# Editing a nanobody against a PepSY domain-containing protein

An arginine on a loop of the target, a PepSY domain-containing protein, places a positive charge beside a hydrophobic patch of phenylalanine and leucine. The starting nanobody reached both features with its CDR3 loop, while CDR2 and the framework rested against a neighbouring helix.

Target sequence: MRKIILLGLALASPLALAGPRCSEADKAQWQDPTKFQEQLKAQGYEIRKFKVTDGNCYEIYGFDKDRRKVEIYFDPVSGRAIKENIED

Starting nanobody: EVQLLESGGGEVQPGGSLRLSCAASGSTSSSSTMSWYRQAPGKQREWVSTITSNGSTNYAESVKGRFTISRDNAKNTLYLQMSSLRAEDTAVYYCARSDGPITVGERGYDYWGQGTLVTVKP

In silico complex, binder last:
Amino acid sequence: MRKIILLGLALASPLALAGPRCSEADKAQWQDPTKFQEQLKAQGYEIRKFKVTDGNCYEIYGFDKDRRKVEIYFDPVSGRAIKENIED
Amino acid sequence: EVQLLESGGGEVQPGGSLRLSCAASGSTSSSSTMSWYRQAPGKQREWVSTITSNGSTNYAESVKGRFTISRDNAKNTLYLQMSSLRAEDTAVYYCARSDGPITVGERGYDYWGQGTLVTVKP
Repeated sequence: MRKIILLGLALASPLALAGPRCSEADKAQWQDPTKFQEQLKAQGYEIRKFKVTDGNCYEIYGFDKDRRKVEIYFDPVSGRAIKENIED
Repeated sequence: EVQLLESGGGEVQPGGSLRLSCAASGSTSSSSTMSWYRQAPGKQREWVSTITSNGSTNYAESVKGRFTISRDNAKNTLYLQMSSLRAEDTAVYYCARSDGPITVGERGYDYWGQGTLVTVKP
């Protein structure tokens, strides 16, 4: 029977899609993602995963220069961190 | 309003040393990130070194072990001690500042100095 299962699944979709919002600019104005990652690594970060989010952020998972596990959302134009989650 | 002024550039022979200074005027935040960049004639500007608000330092591979970045917050001054200089270090050196603790790439720096020329003569 049809309705109950569909209602439950519809409620499961929302918060993963509501990440931070970063750039409104055209992607032609974004830093090159390869150069961005090279520069971040040069600053002592280890990058385990890199992605472009629906909110137009560069999101990284990895470790900072103090070896703390981090998830950071960057504005892809300016390169400034918009949101950080740091696990100690 | 923040203004940055570099000094200490000049001519030096290979193997020599120079110390660059970057004096900041106006407001200086303890949460700022400061960097040195350089631009050789006909090349794109490249990152040299960064010091964070916590005093953590990082260097481009080409200068690691030869250059030391430091800052004196009481004097609002950024330094770059350069030693074992090579011909490829010839460039205009720029001081840059961002008001954030983490900044990647030169477009995240809002304040730039006019530059100071370093020439390493063969």

All structures and outcomes here were computed, and none was measured experimentally. Residues are numbered sequentially along each chain, not by an antibody scheme, and belong to the nanobody unless marked as the target's. Each trial was compared with the reference, the best design up to that point.

## Trial 1: V104F

V104F, in CDR3, was predicted to be deleterious. The valine had packed against target F36, Q39, L40 and F74, with its backbone hydrogen-bonded to target Q31 and G79. The variant could not be placed reliably, perhaps because a phenyl ring was too large for this pocket.

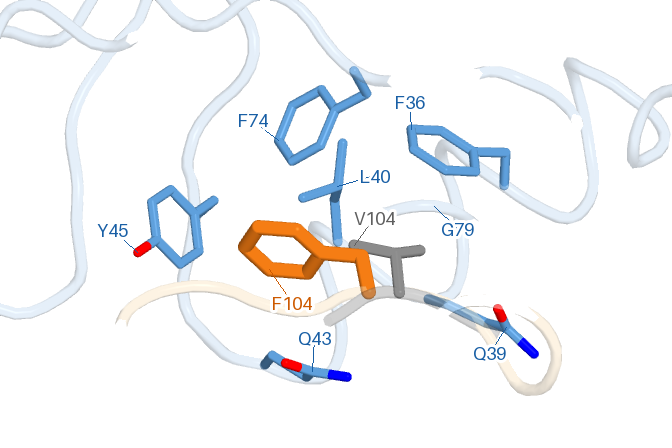
V104F, with the old side chain in gray, the new one in orange and target residues, including F36, L40 and F74, in blue. Only one of the repeated predictions is pictured each time, with dashes for its possible hydrogen bonds; the text counts only contacts that most of the models share.

## Trial 2: I102H/G105L/G108W/D110Q

Predicted affinity decreased with I102H/G105L/G108W/D110Q, all in CDR3. I102 had lain against target F74 and E84, the glycine backbones had bonded to target Q39, S78 and R80, and D110 had formed a salt bridge with target R80. No dependable pose emerged, and either added bulk or lost charge could have contributed.

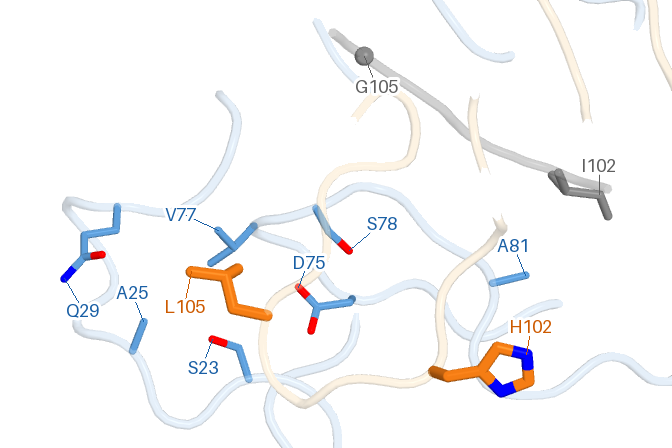
I102H and G105L overlaid on the reference pose, near target D75, V77, S78 and A81.

## Trial 3: T103L/V104F

The CDR3 pair T103L/V104F was predicted to be harmful. T103 had made a backbone hydrogen bond to target Q43, but the new contacts were uncertain. Leucine did not rescue the phenylalanine, and its own effect remained unknown.

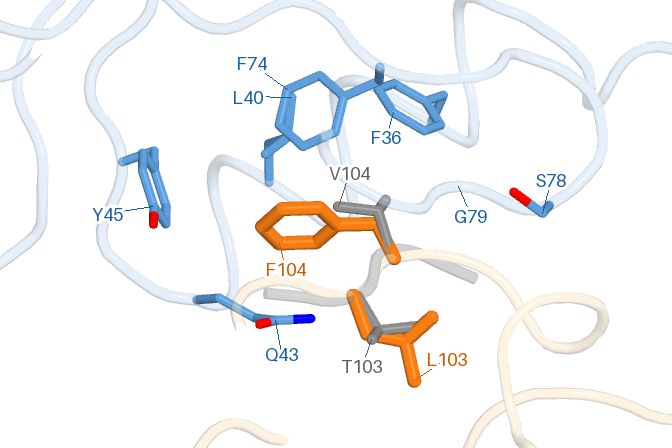
T103L and V104F with target F36, L40, Q43 and F74.

## Trial 4: S56W/R107W

S56W/R107W lowered predicted affinity. S56 in CDR2 had only grazed target K65, whereas R107 in CDR3 had hydrogen-bonded to the backbone of target Q29. The variant's pose was unresolved, though a rigid indole may be a poor substitute for arginine's long, flexible donor.

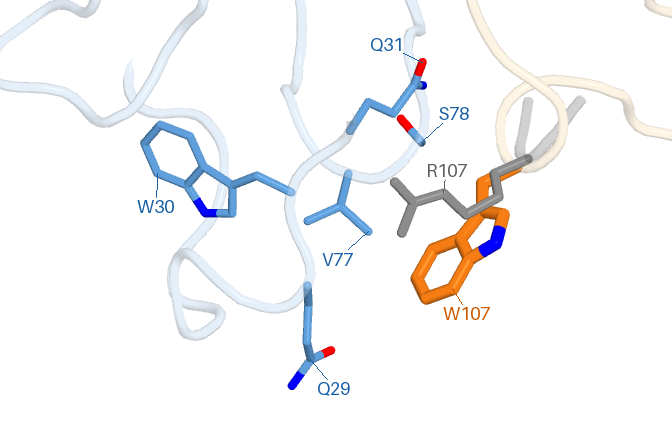
R107W beside target Q29, W30, Q31 and V77.

## Trial 5: T52W/N58L/T103Q/D110W

T52W/N58L/T103Q/D110W, spanning CDR2 and CDR3, was predicted to be deleterious. T52 had lacked a steady partner, but N58 had bonded to the backbone of target Q43. Leucine cannot make that bond, nor can tryptophan replace the D110 salt bridge. Without a trustworthy pose, both explanations stayed tentative.

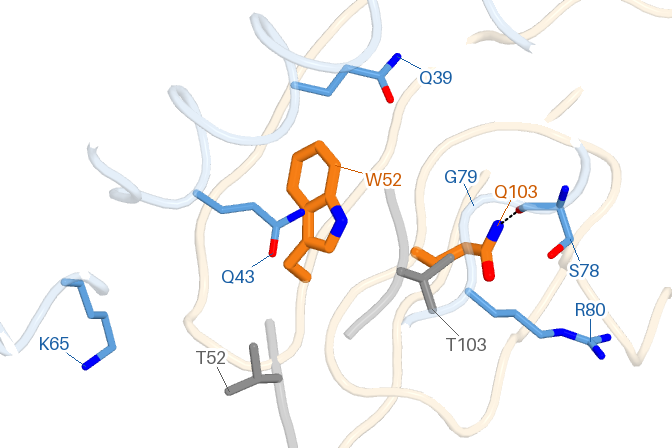
T52W and T103Q with target Q39, Q43, K65 and R80.

## Trial 6: P101L/V104I

P101L/V104I, in CDR3, was predicted to be beneficial and became the reference. I104 kept all of valine's contacts, suggesting room for one more carbon, and L101 brushed target E84 where proline had made no lasting contact. S98 gained a hydrogen bond to target R80 and I102 gained packing against target A81, while T103 lost its bond to target Q43. Neither edit could be credited alone.

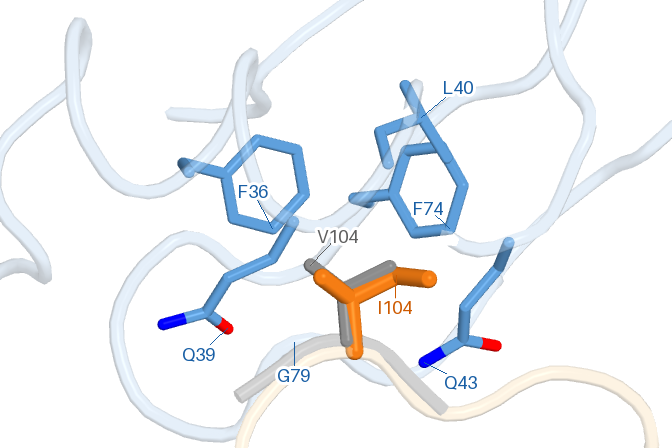
V104I among target F36, Q39, L40 and F74.

## Trial 7: T50S/N58L/T103D/D110M

With T50S/N58L/T103D/D110M, predicted affinity decreased sharply. In CDR2, T50 had lightly touched target Q43 and N58 had bonded to it. In CDR3, T103 and D110 had both engaged target R80. The variant had no reliable placement, and moving the negative charge from 110 to 103 apparently did not offset the losses.

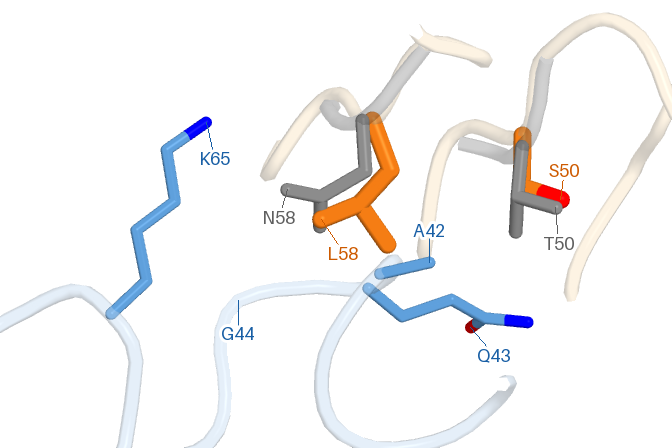
T50S and N58L overlaid on the reference pose, near target A42, Q43 and K65.

## Trial 8: I104M

I104M was predicted to be harmful. Isoleucine had filled the pocket lined by target F36, L40 and F74, whereas methionine left the pose uncertain. Both are hydrophobic, so the pocket probably preferred a compact, branched shape to a long, flexible one.

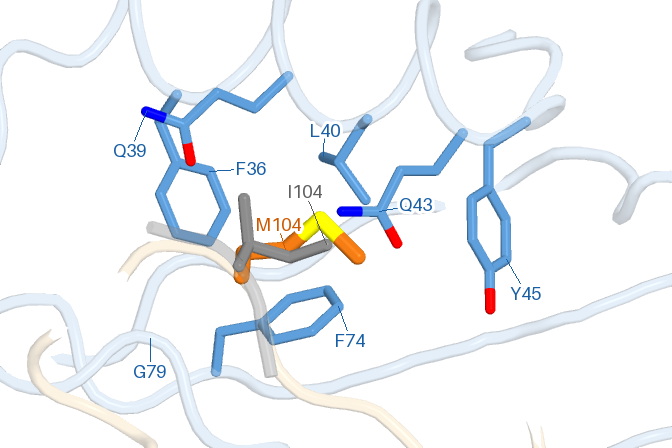
I104M among target F36, L40, Y45 and F74.

## Trial 9: T50D/Y59R/S98E/R107Y

T50D/Y59R/S98E/R107Y was predicted to be strongly deleterious. T50 and Y59 in CDR2 had skimmed target Q43 and A42, while S98 and R107 in CDR3 had hydrogen-bonded to target R80 and Q29. With four charge changes and no credible pose, the cause could not be isolated.

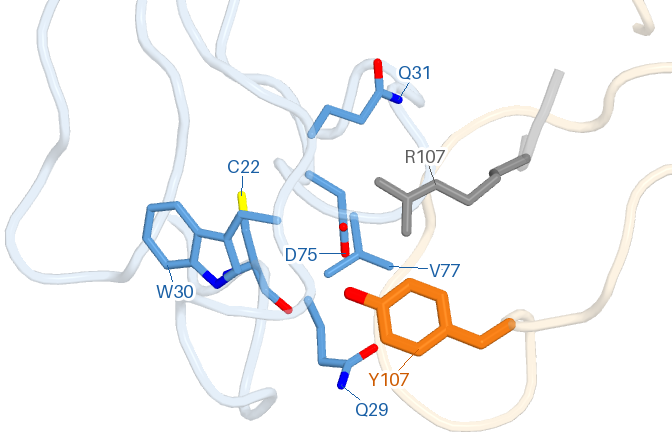
R107Y overlaid on the reference pose, near target Q29, W30, Q31 and V77.

## Trial 10: I102K/T103Q

I102K/T103Q brought a large decrease in predicted affinity. I102 had nestled against target F74 and A81, and T103 against target R80. The new arrangement was undetermined, but putting a charged lysine on that nonpolar surface was a plausible cost.

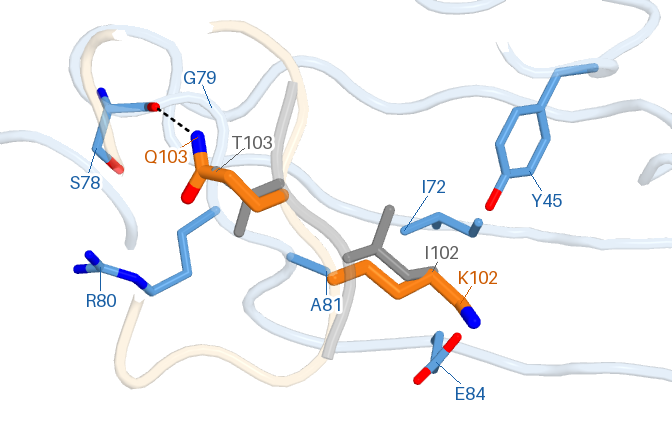
I102K and T103Q with target Y45, I72, R80 and A81.

## Trial 11: D99P

D99P, in CDR3, was predicted to be strongly beneficial and was carried forward. Despite its complementary charge, the aspartate had hardly reached target R80, whereas proline packed against it. Proline also restricts the backbone, so it may have steadied the loop in a suitable shape. The gain came even though S98 lost its hydrogen bond to target R80.

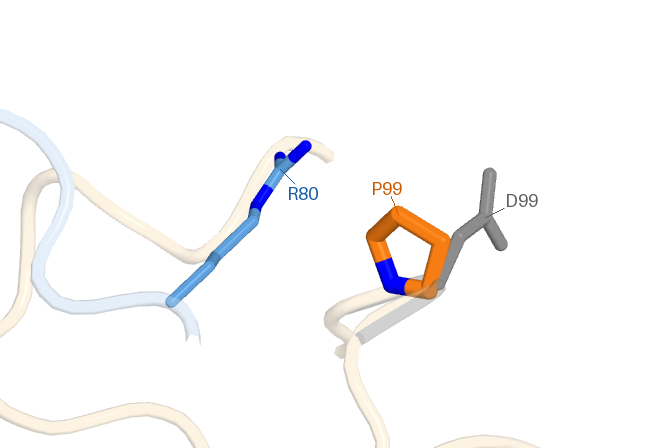
D99P beside target R80.

## Trial 12: N58A/G100A/T103V/I104V

Predicted affinity increased with N58A/G100A/T103V/I104V, which became the reference. A58 gave up the hydrogen bond to target Q43 but still leaned on that residue. In CDR3, A100 packed against target R80 where glycine had no steady contact, and V103 made a backbone bond to target Q43 where threonine had rested on target R80. V104 kept the pocket contacts, while I102 reached target I72 and R107 reached target V77. Closer packing along the loop may explain the gain, though no edit was isolated.

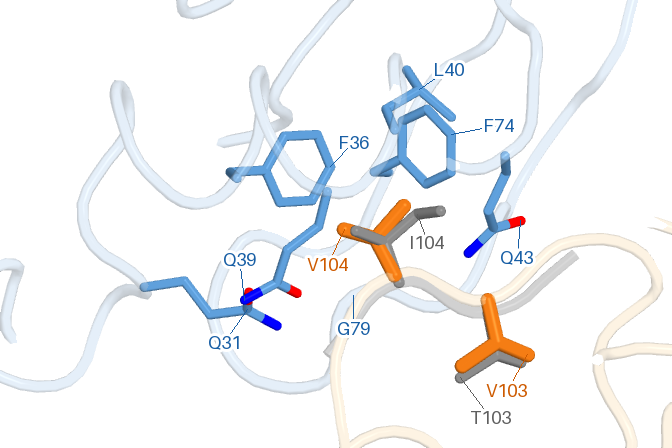
T103V and I104V with target F36, L40, Q43 and F74.

## Trial 13: S98Q/Y109R

The CDR3 pair S98Q/Y109R was predicted to be very harmful. Both original residues had only glancing contact with target R80, and the variant gave no clear pose, so the contacts explained little. Repulsion between the arginines or a disturbed loop was possible.

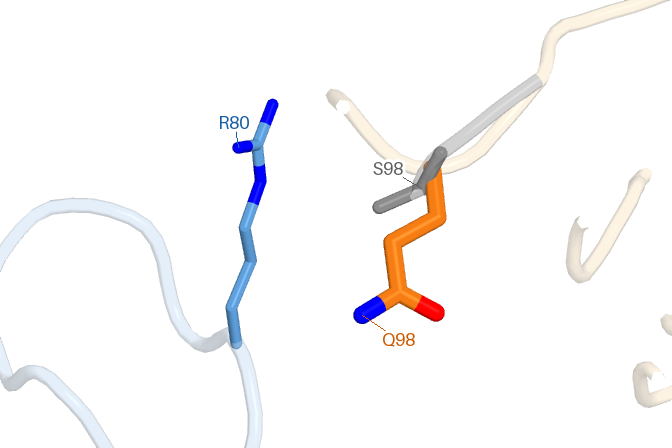
S98Q overlaid on the reference pose, near target R80.

## Trial 14: T57Q/P99W/V104Y/G108E

Predicted affinity fell steeply with T57Q/P99W/V104Y/G108E. The backbone of T57 in CDR2 had bonded to target K65, P99 and G108 had met target R80, and V104 had occupied the pocket. Every replacement was larger, so crowding may explain why no convincing complex resulted.

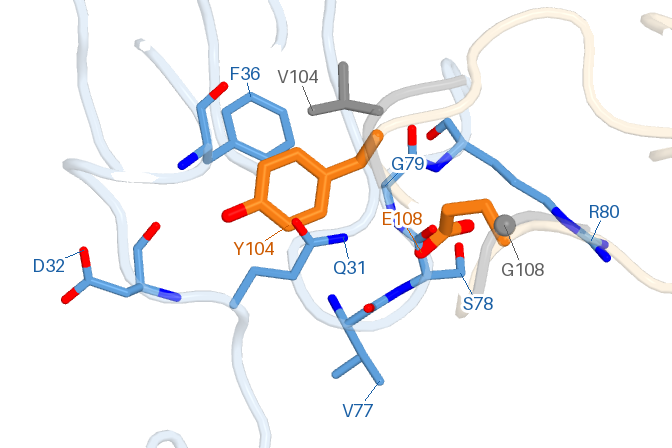
V104Y and G108E overlaid on the reference pose, near target Q31, F36, S78 and R80.

## Trial 15: A100Y/I102L

A100Y/I102L was predicted to be deleterious. Y100 kept the packing against target R80 and added a hydrogen bond to it, while L102 retained isoleucine's contacts with target Y45, I72, F74 and A81. However, target R80 lost its packing with P99 and its bond to G108, suggesting that the new bond came at the neighbours' expense.

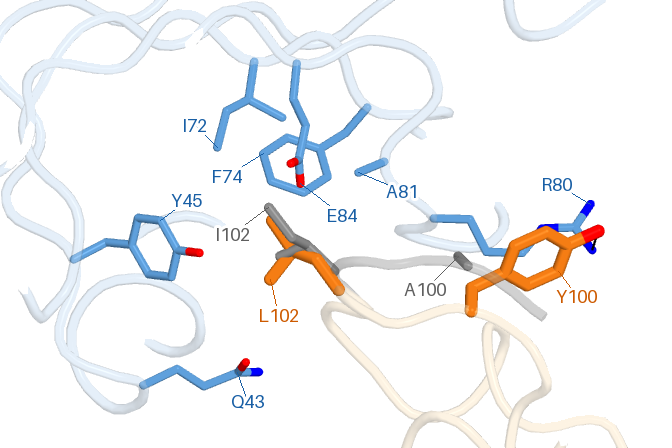
A100Y and I102L with target Y45, I72, F74 and R80.

## Trial 16: S98Y/R107K

S98Y/R107K greatly decreased predicted affinity. S98 had scarcely met target R80, while R107 had bonded to the backbones of target Q29 and V77. The variant's placement was doubtful. Lysine keeps the charge but lacks arginine's forked hydrogen-bonding group, although the bulk of Y98 could equally have been responsible.

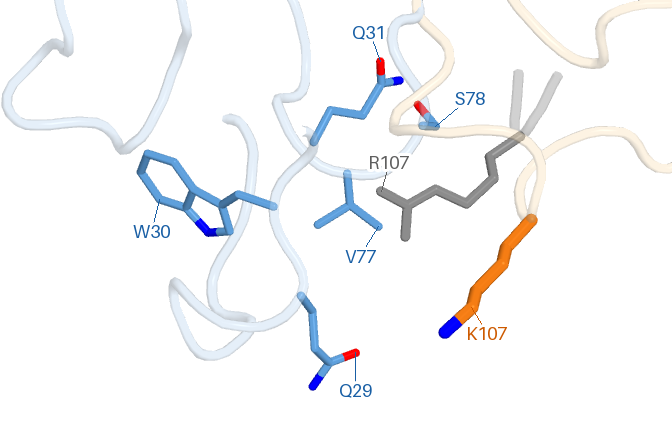
R107K overlaid on the reference pose, near target Q29, Q31 and V77.

## Trial 17: V104L

V104L was predicted to be strongly harmful. Leucine kept the backbone bonds and the packing with target F36, L40 and F74, but touched target Q43 instead of Q39. Meanwhile, I102 lost its packing with target I72, and R107 with target V77. Leucine branches one carbon farther out than valine or isoleucine, which may have shifted the loop.

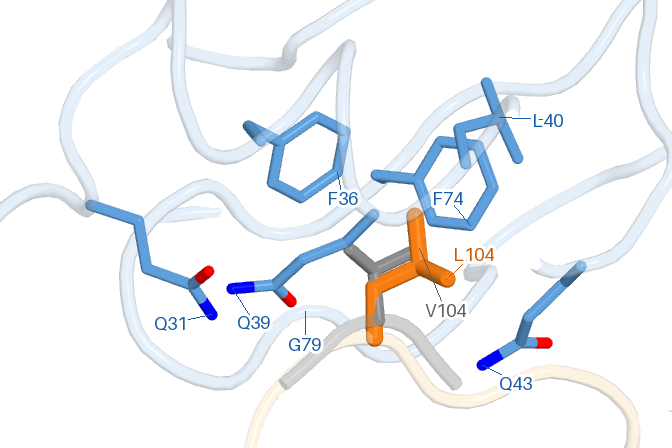
V104L among target F36, Q39, L40, Q43 and F74.

## Trial 18: G108E

G108E was predicted to be highly deleterious. The glycine backbone had hydrogen-bonded to target S78 and R80, and glutamate yielded no reliable pose despite the positive charge nearby. The close approach of the two chains probably left little room for a side chain.

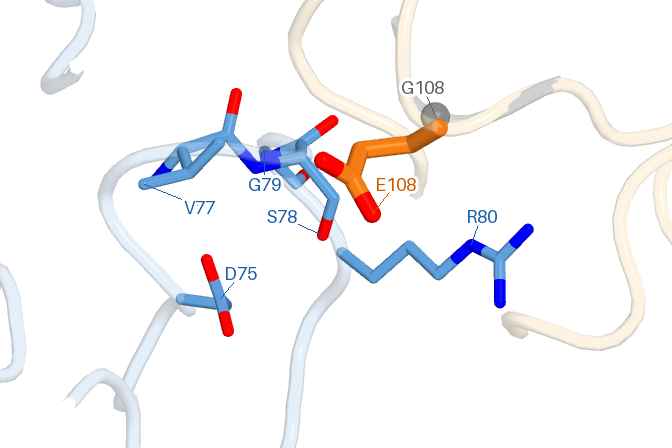
G108E overlaid on the reference pose, near target D75, S78 and R80.

## The design with N58A/D99P/G100A/P101L/T103V

The best design was the reference from trial 12, which had a confidently modelled interface and much higher predicted affinity than the start. It carried N58A/D99P/G100A/P101L/T103V, with position 104 back at valine.

Final nanobody: EVQLLESGGGEVQPGGSLRLSCAASGSTSSSSTMSWYRQAPGKQREWVSTITSNGSTAYAESVKGRFTISRDNAKNTLYLQMSSLRAEDTAVYYCARSPALIVVGERGYDYWGQGTLVTVKP

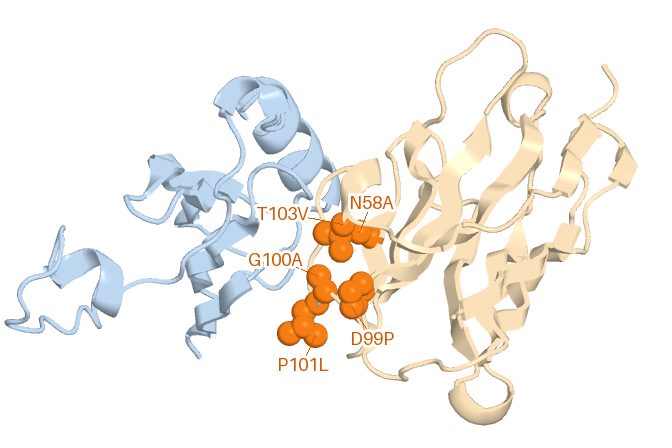
The final complex, with the target in pale blue, the nanobody in pale orange and side chains that differ from the start as orange spheres.

## What the predictions favored

CDR3 carried most of the interface. The predictions favored a β-branched hydrophobic residue, valine or isoleucine, at 104 against target F36, L40 and F74, with nonpolar I102 covering the adjoining surface. Around target R80 they favored proline at 99, the only gain traced to a single edit, in a design that also had a small A100 and the D110 salt bridge. G105 and G108 supplied backbone hydrogen bonds, R107 bonded to the target's backbone, and W47 and A58 rested on the target's helix.

The clearest things to avoid were phenylalanine, methionine or leucine at 104 and glutamate at 108. Polar residues at 102, larger residues at 98 and replacements of R107 or D110 also fared poorly, but only in combination with other edits, so those cautions were less certain.